# Designing a nanobody against the ADP-ribose pyrophosphatase YjhB

## The starting design

The starting design is a 124-residue nanobody set against YjhB, a NUDIX-family ADP-ribose pyrophosphatase from Bhargavaea ginsengi. Every structure and binding outcome here comes from computation, with no measurement behind it.

Target sequence: MGYIEEIRKLTGSRPLLLTGVGVGVLDDKGRVFLKQGFDGRWGLPGGFMELDETAEEAGRREVLEETGIEIDGLTLVTVVSGPQTFSRLENGDEYYSVTIVYAAHASGDQEPKPDGKETADARFFLPDELPEGLNQLIREQIFQYLSTIER

Starting nanobody: QVKLEESGGGSVQTGGSLRLTCAASGRSISRFDVGWFRQAPGKEREFVSGISNDDSYRGYADSVKGRFTISRDNAKNTVDLQMNSLKPEDTAIYYCAAEPPPPLGIFFSGESYWGQGTQVTVSS

Computed backbone of the complex, before any changes:
Amino acid sequence: MGYIEEIRKLTGSRPLLLTGVGVGVLDDKGRVFLKQGFDGRWGLPGGFMELDETAEEAGRREVLEETGIEIDGLTLVTVVSGPQTFSRLENGDEYYSVTIVYAAHASGDQEPKPDGKETADARFFLPDELPEGLNQLIREQIFQYLSTIER
Amino acid sequence: QVKLEESGGGSVQTGGSLRLTCAASGRSISRFDVGWFRQAPGKEREFVSGISNDDSYRGYADSVKGRFTISRDNAKNTVDLQMNSLKPEDTAIYYCAAEPPPPLGIFFSGESYWGQGTQVTVSS
Repeated sequence: MGYIEEIRKLTGSRPLLLTGVGVGVLDDKGRVFLKQGFDGRWGLPGGFMELDETAEEAGRREVLEETGIEIDGLTLVTVVSGPQTFSRLENGDEYYSVTIVYAAHASGDQEPKPDGKETADARFFLPDELPEGLNQLIREQIFQYLSTIER
Repeated sequence: QVKLEESGGGSVQTGGSLRLTCAASGRSISRFDVGWFRQAPGKEREFVSGISNDDSYRGYADSVKGRFTISRDNAKNTVDLQMNSLKPEDTAIYYCAAEPPPPLGIFFSGESYWGQGTQVTVSS
């Protein structure tokens, strides 16, 4: 049972401030790894942090659990927060999020092995061939980060 | 804990139509992104169509664009897939699945829920 489930027993549906991580995984060919959600749009591997881990550890854990890919290092790209992060779940639970977005490198020729429970599709894309349904914030962050590593 | 059950599968001839229904119980479907997936024998499960929790986005795989239409009815607690102009290649077990929408679309988190599937067979 994870932290969020446990804390909800104490708080009920009151708004929480939750911390999550999203990881832009890049391979040796400069491609970025994306996961397809159930509505068909694309985003990053990631998830909410648990207690007793760093944000970097959460990022590695989520990528490994969701893709089977081991990543070398994590570089902070941005932090997303504020009123626009508000979410209300079906059961009435409410939260705002702070999402730490990392970039990471996947060494070697690792082929992703998505968990059949978690995504519609998951694969690497060339930066000039990003899918149409990619979240605009993520598209901008990928482009910005790629421009920095050319130096 | 949402429980999903698919219905509407069956056998049709090429060019025919079927309407699949994903009925939710235990929780309202209105708070989930919902997708339809299919798996043909010997193949991996693939995305077919999906609809966001607020009905603002609908996705379709290239192979079904123009032939399939996804819709949501929150009053009936269902998500439907209207399948027209069916081809033998559409033969598969069709699954509906639900997940919480991602925060700002950045990352996908939370548990996914899957139905047990319904068979669609398209004969020539």

Numbering is sequential along each chain, with no antibody scheme. The nanobody's CDR3 loop lays L104, I106, F107 and F108 against the target's strands and nearby helices. Binder F37, F47, E99, W114 and CDR2 gather around the target loop carrying F38 and D39, while CDR1 meets target E90.

Each step makes replacements in the template, the best design so far, and is compared with it.

## Step 1: P102A

What happens when alanine replaces a CDR3 proline?

Prediction: P102A improves binding and becomes the template.

Neither residue keeps a steady hold on the target, but the neighbors rearrange. The backbone hydrogen bond to target L44 passes from binder I106 to G105, and the one to target N135 from L104 to P103. Binder I106 leaves target V80, and F107 reaches target K35. Removing proline's constraint may let the loop settle more comfortably.

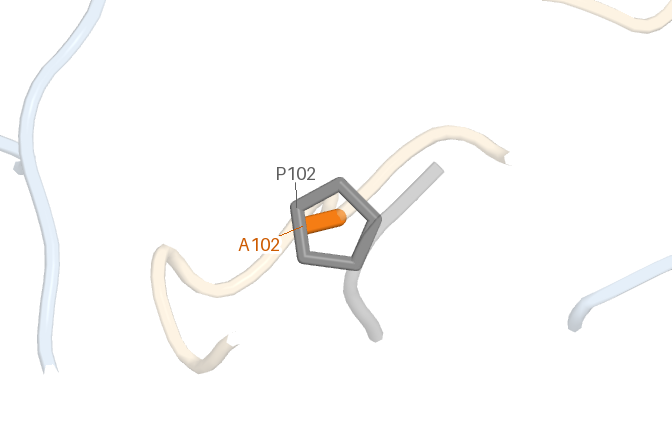
P102A, with the old side chain gray and the new one orange; target residues, blue in close-ups, are too distant to appear. Each close-up shows one of several predicted models, with close polar atoms joined by dashes; the text goes by what most predictions agree on, which may be fewer bonds.

## Step 2: R27K

Can lysine stand in for arginine in CDR1?

Prediction: R27K is harmless but brings no gain, so R27 stays.

Both long, positive side chains lie against target E90 and hydrogen-bond to its backbone, which probably makes them interchangeable.

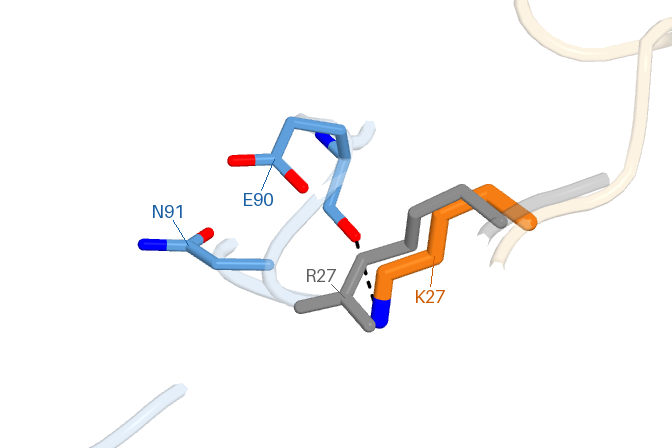
R27K with target E90 and N91.

## Step 3: E99W and I106K

How does CDR3 respond to an added ring and a positive charge?

Prediction: E99W with I106K severely impairs binding, and both are dropped.

In the template, binder E99 touches target F38 and hydrogen-bonds to its backbone, while I106 rests on target G22 in a strand. The variant cannot be placed reliably, so its contacts are unknown. Crowding by tryptophan or burial of lysine's charge could be responsible.

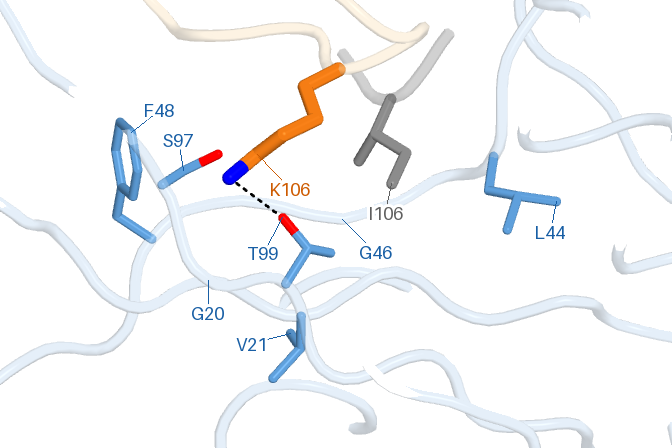
I106K with target residues including G20, V21, L44 and T99.

## Step 4: I51F and Y113Q

What follows from adding an aromatic ring to CDR2 and removing one from CDR3?

Prediction: With I51F and Y113Q, expected affinity decreases. The template stands.

Binder position 51 only grazes target F38 and D39 with either residue. Binder Y113 hydrogen-bonds to target E90, whereas glutamine hardly reaches it. That lost bond is a plausible cause, though phenylalanine could also disturb the nanobody's own packing.

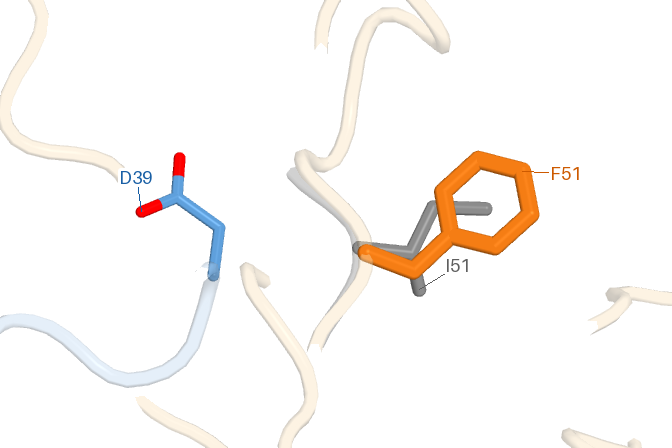
I51F with target D39.

## Step 5: L104V

Does a shorter hydrophobic side chain matter at this CDR3 position?

Prediction: L104V leaves binding about the same and is not adopted.

Valine meets target V80, Q84 and T85 just as leucine does, suggesting some freedom in size. Binder P103 loses its hydrogen bond to target N135, while R27 and R31 pick up contacts with target N91 and R88, respectively.

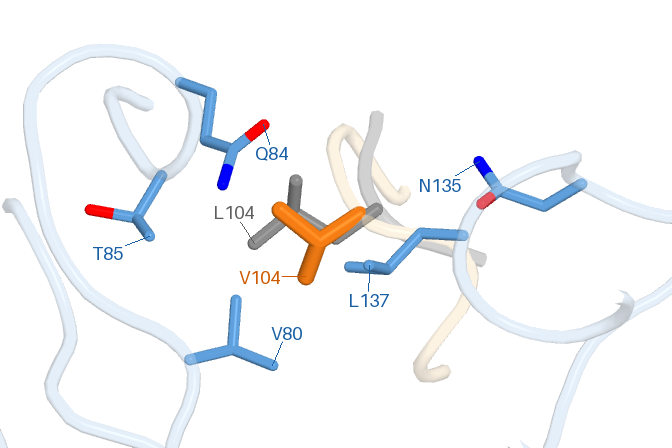
L104V with target V80, Q84, T85, N135 and L137.

## Step 6: G35E and P103Q

What do longer, polar side chains do in CDR1 and CDR3?

Prediction: G35E with P103Q scores far below the template, and neither is kept.

Binder G35 only brushes target F38, whereas glutamate forms a salt bridge with target R41. Binder Q103 hydrogen-bonds to target S87, where proline's backbone bonded to N135. The nanobody now sits differently, so these attractive pairings apparently fail to make up for the original fit.

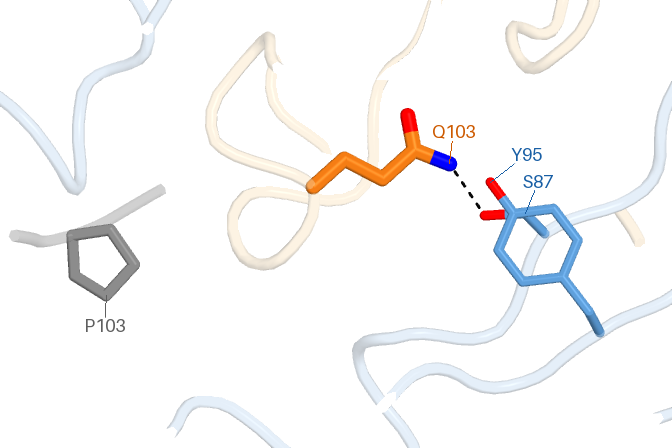
P103Q with target S87 and Y95, the old binder superimposed on the new pose.

## Step 7: G59D and F108R

How do charges fare in place of a CDR2 glycine and a CDR3 phenylalanine?

Prediction: Together, G59D and F108R are harmful to binding and are set aside.

Binder G59 forms a backbone hydrogen bond with target D39, while aspartate merely touches target G40. Binder F108 covers target G47, F48 and T99, but arginine turns to a salt bridge with D39. Binder F107 moves onto the vacated G47 and F48, leaving K35 and G37, and G105 loses its bond to target L44. The new ion pair seems poor compensation.

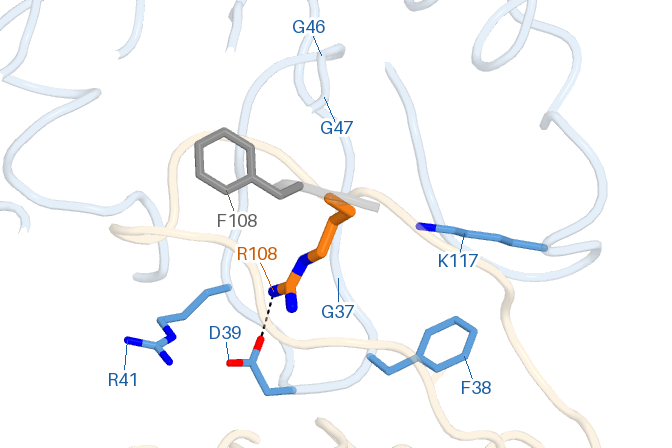
F108R with target residues including F38, D39, G46 and G47.

## Step 8: E99T

What if this CDR3 glutamate becomes short and neutral?

Prediction: E99T makes little difference to affinity, so E99 remains.

Threonine still touches target F38 but makes no hydrogen bond to its backbone, and binder Y57 gains contact with target G40. Glutamate's bond therefore looks dispensable, and its loss alone is unlikely to explain step 3.

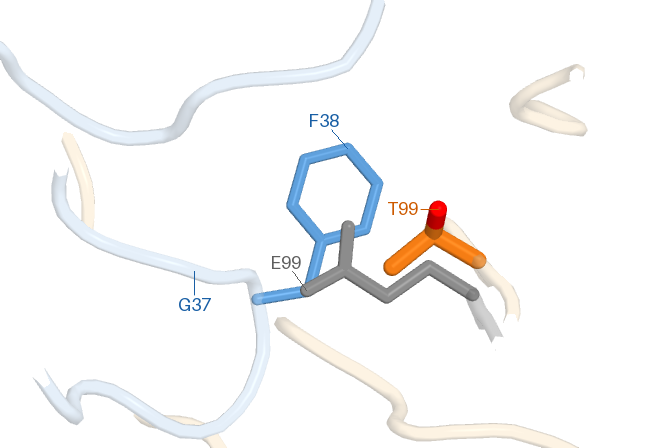
E99T with target G37 and F38.

## Step 9: D33M and Y57V

What comes of removing a CDR1 charge while shrinking a CDR2 side chain?

Prediction: D33M with Y57V impairs binding, leaving the template unchanged.

Methionine keeps contact with target D39 without the like-charge repulsion expected from binder D33. Valine touches target R41 but, unlike tyrosine, misses D39. The backbone bonds from binder G59 to target D39 and from P103 to N135 also disappear. A looser hold on the D39 loop may outweigh any charge relief.

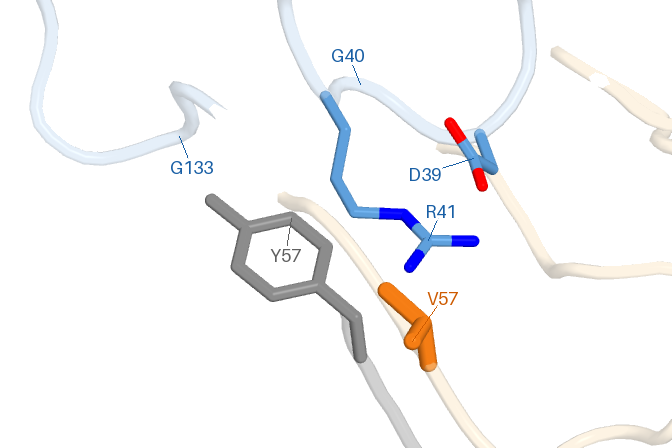
Y57V with target D39, G40, R41 and G133.

## Step 10: V34M

Does a longer side chain matter at this CDR1 position?

Prediction: V34M is neutral for binding and is not carried forward.

Both residues are only marginally in touch with target F38 and D39, which may explain the tolerance. New contacts of binder R31 with target R88 and of E99 with G37 bring no evident benefit.

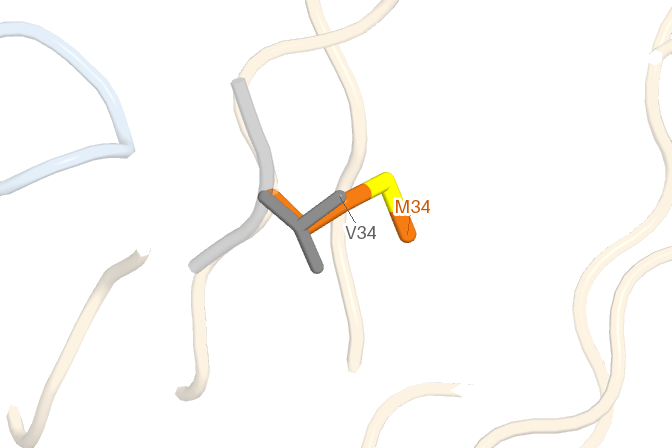
V34M, with no target residue near enough to draw.

## Step 11: S52T

What does an extra methyl group do in CDR2?

Prediction: S52T lowers expected affinity, so serine stays.

Both side chains touch target D39, but with threonine, binder D33 loses contact with D39 and G59 loses its backbone bond to it. Binder F37 also leaves target A120, although R45 gains T119. The branched side chain probably crowds a close fit around the target loop.

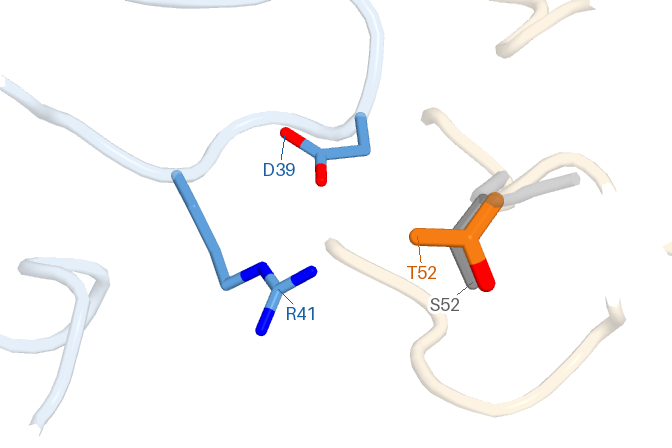
S52T with target D39 and R41.

## Step 12: R31L and L104I

What happens with leucine in CDR1 and isoleucine in CDR3?

Prediction: R31L with L104I increases affinity, and the pair enters the template.

Binder L31 keeps arginine's contact with target E90 but gives up its hydrogen bond to the backbone of target L89. Binder I104 meets the same V80, Q84 and T85 as leucine, and P103 loses its bond to target N135. These contacts do not explain the gain, and neither replacement can be credited alone.

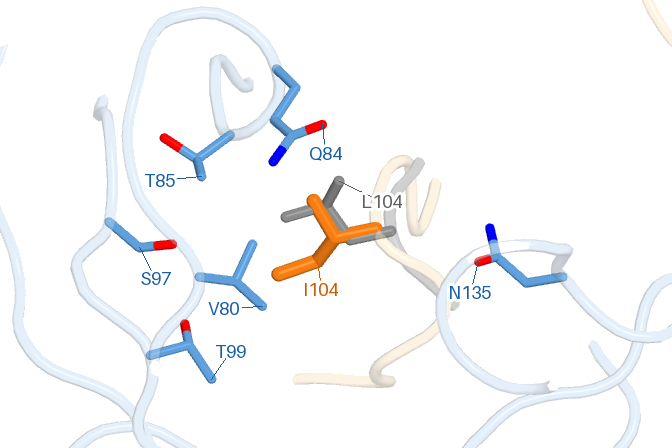
L104I with target residues including V80, Q84 and T85.

## Step 13: I104L and F108P

How does restoring leucine combine with a new CDR3 proline?

Prediction: I104L with F108P scores below the template, which keeps I104 and F108.

Leucine retains target V80, Q84 and T85. Proline only skims target G46 and G47, where phenylalanine covered G47, F48 and T99. Losing the ring is a likely cost, consistent with step 7, though the reversion may contribute.

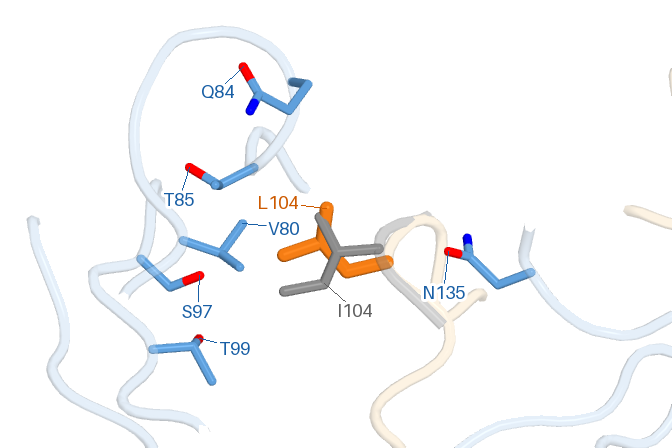
I104L with target residues including V80, Q84 and T85.

## Step 14: G50M

What does methionine do in place of a CDR2 glycine?

Prediction: G50M is very harmful to binding and is discarded.

Methionine presses against target F38 and D39, which glycine scarcely reaches, and the nanobody shifts. Binder R27, L31 and F32 lose interactions with target E90. Binder N53 bonds to its backbone instead, and D55 brings a like charge close. The added bulk seems to lever the binder out of position.

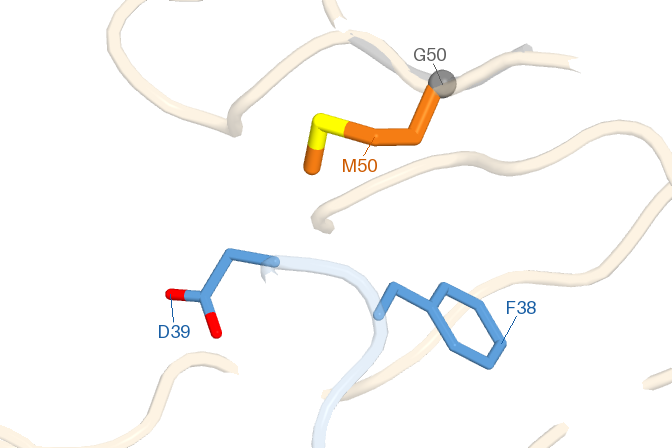
G50M with target F38 and D39, the old binder superimposed on the new pose.

## Step 15: F32S and I106L

What follows from removing a CDR1 ring and changing a CDR3 side chain's branching?

Prediction: With F32S and I106L, affinity decreases sharply. Neither is retained.

Binder F32 lies against target E90, but serine finds no lasting partner, and R27 and L31 lose interactions with E90 too. Binder L106 trades isoleucine's contact with target G22 for V80, T99, I138 and a backbone bond to L44, while F108 loses T99. Either the loosened CDR1 or the rearranged CDR3 could account for the drop.

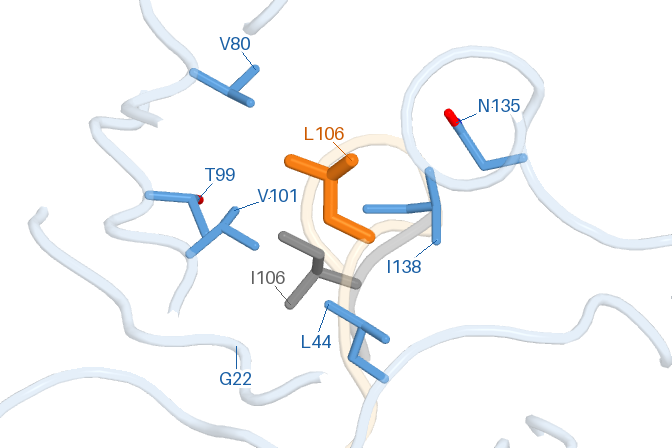
I106L with target residues including G22, L44, V80, T99 and I138.

## The final design

The best design carries R31L, P102A and L104I. It is predicted to bind far better than the start, with a confidently modelled interface.

Final nanobody: QVKLEESGGGSVQTGGSLRLTCAASGRSISLFDVGWFRQAPGKEREFVSGISNDDSYRGYADSVKGRFTISRDNAKNTVDLQMNSLKPEDTAIYYCAAEPPAPIGIFFSGESYWGQGTQVTVSS

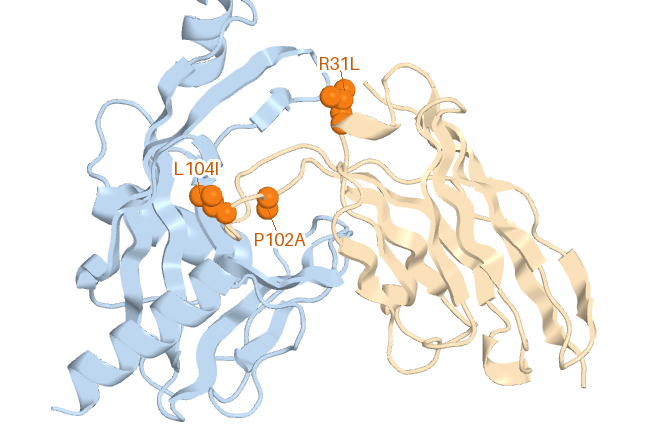
The final complex, with the target pale blue, the binder pale orange, and the side chains of R31L, P102A and L104I as orange spheres.

## What this target wants

Along the target's strands, the predictions favor a hydrophobic CDR3, with alanine at binder position 102 and an aliphatic residue at 104 against target V80, Q84 and T85. Binder G105 and F107 supply backbone bonds to target L44, I106 rests on G22, and the F108 ring covers G47, F48 and T99. Variants altering 106 or 108 all fare worse, though each carries a second replacement.

Around target F38 and D39, they favor small residues at binder G50 and S52, with the G59 backbone bond intact and aromatic F37, F47, Y57 and W114 nearby. Position 99 accepts glutamate or threonine.

At target E90, the favored arrangement is arginine or lysine at binder 27, supported by L31, aromatic F32 and hydrogen-bonding Y113.

The predictions argue against adding bulk at 50 or 52, putting charge into the hydrophobic stretch of CDR3, and trading the existing fit for a new salt bridge.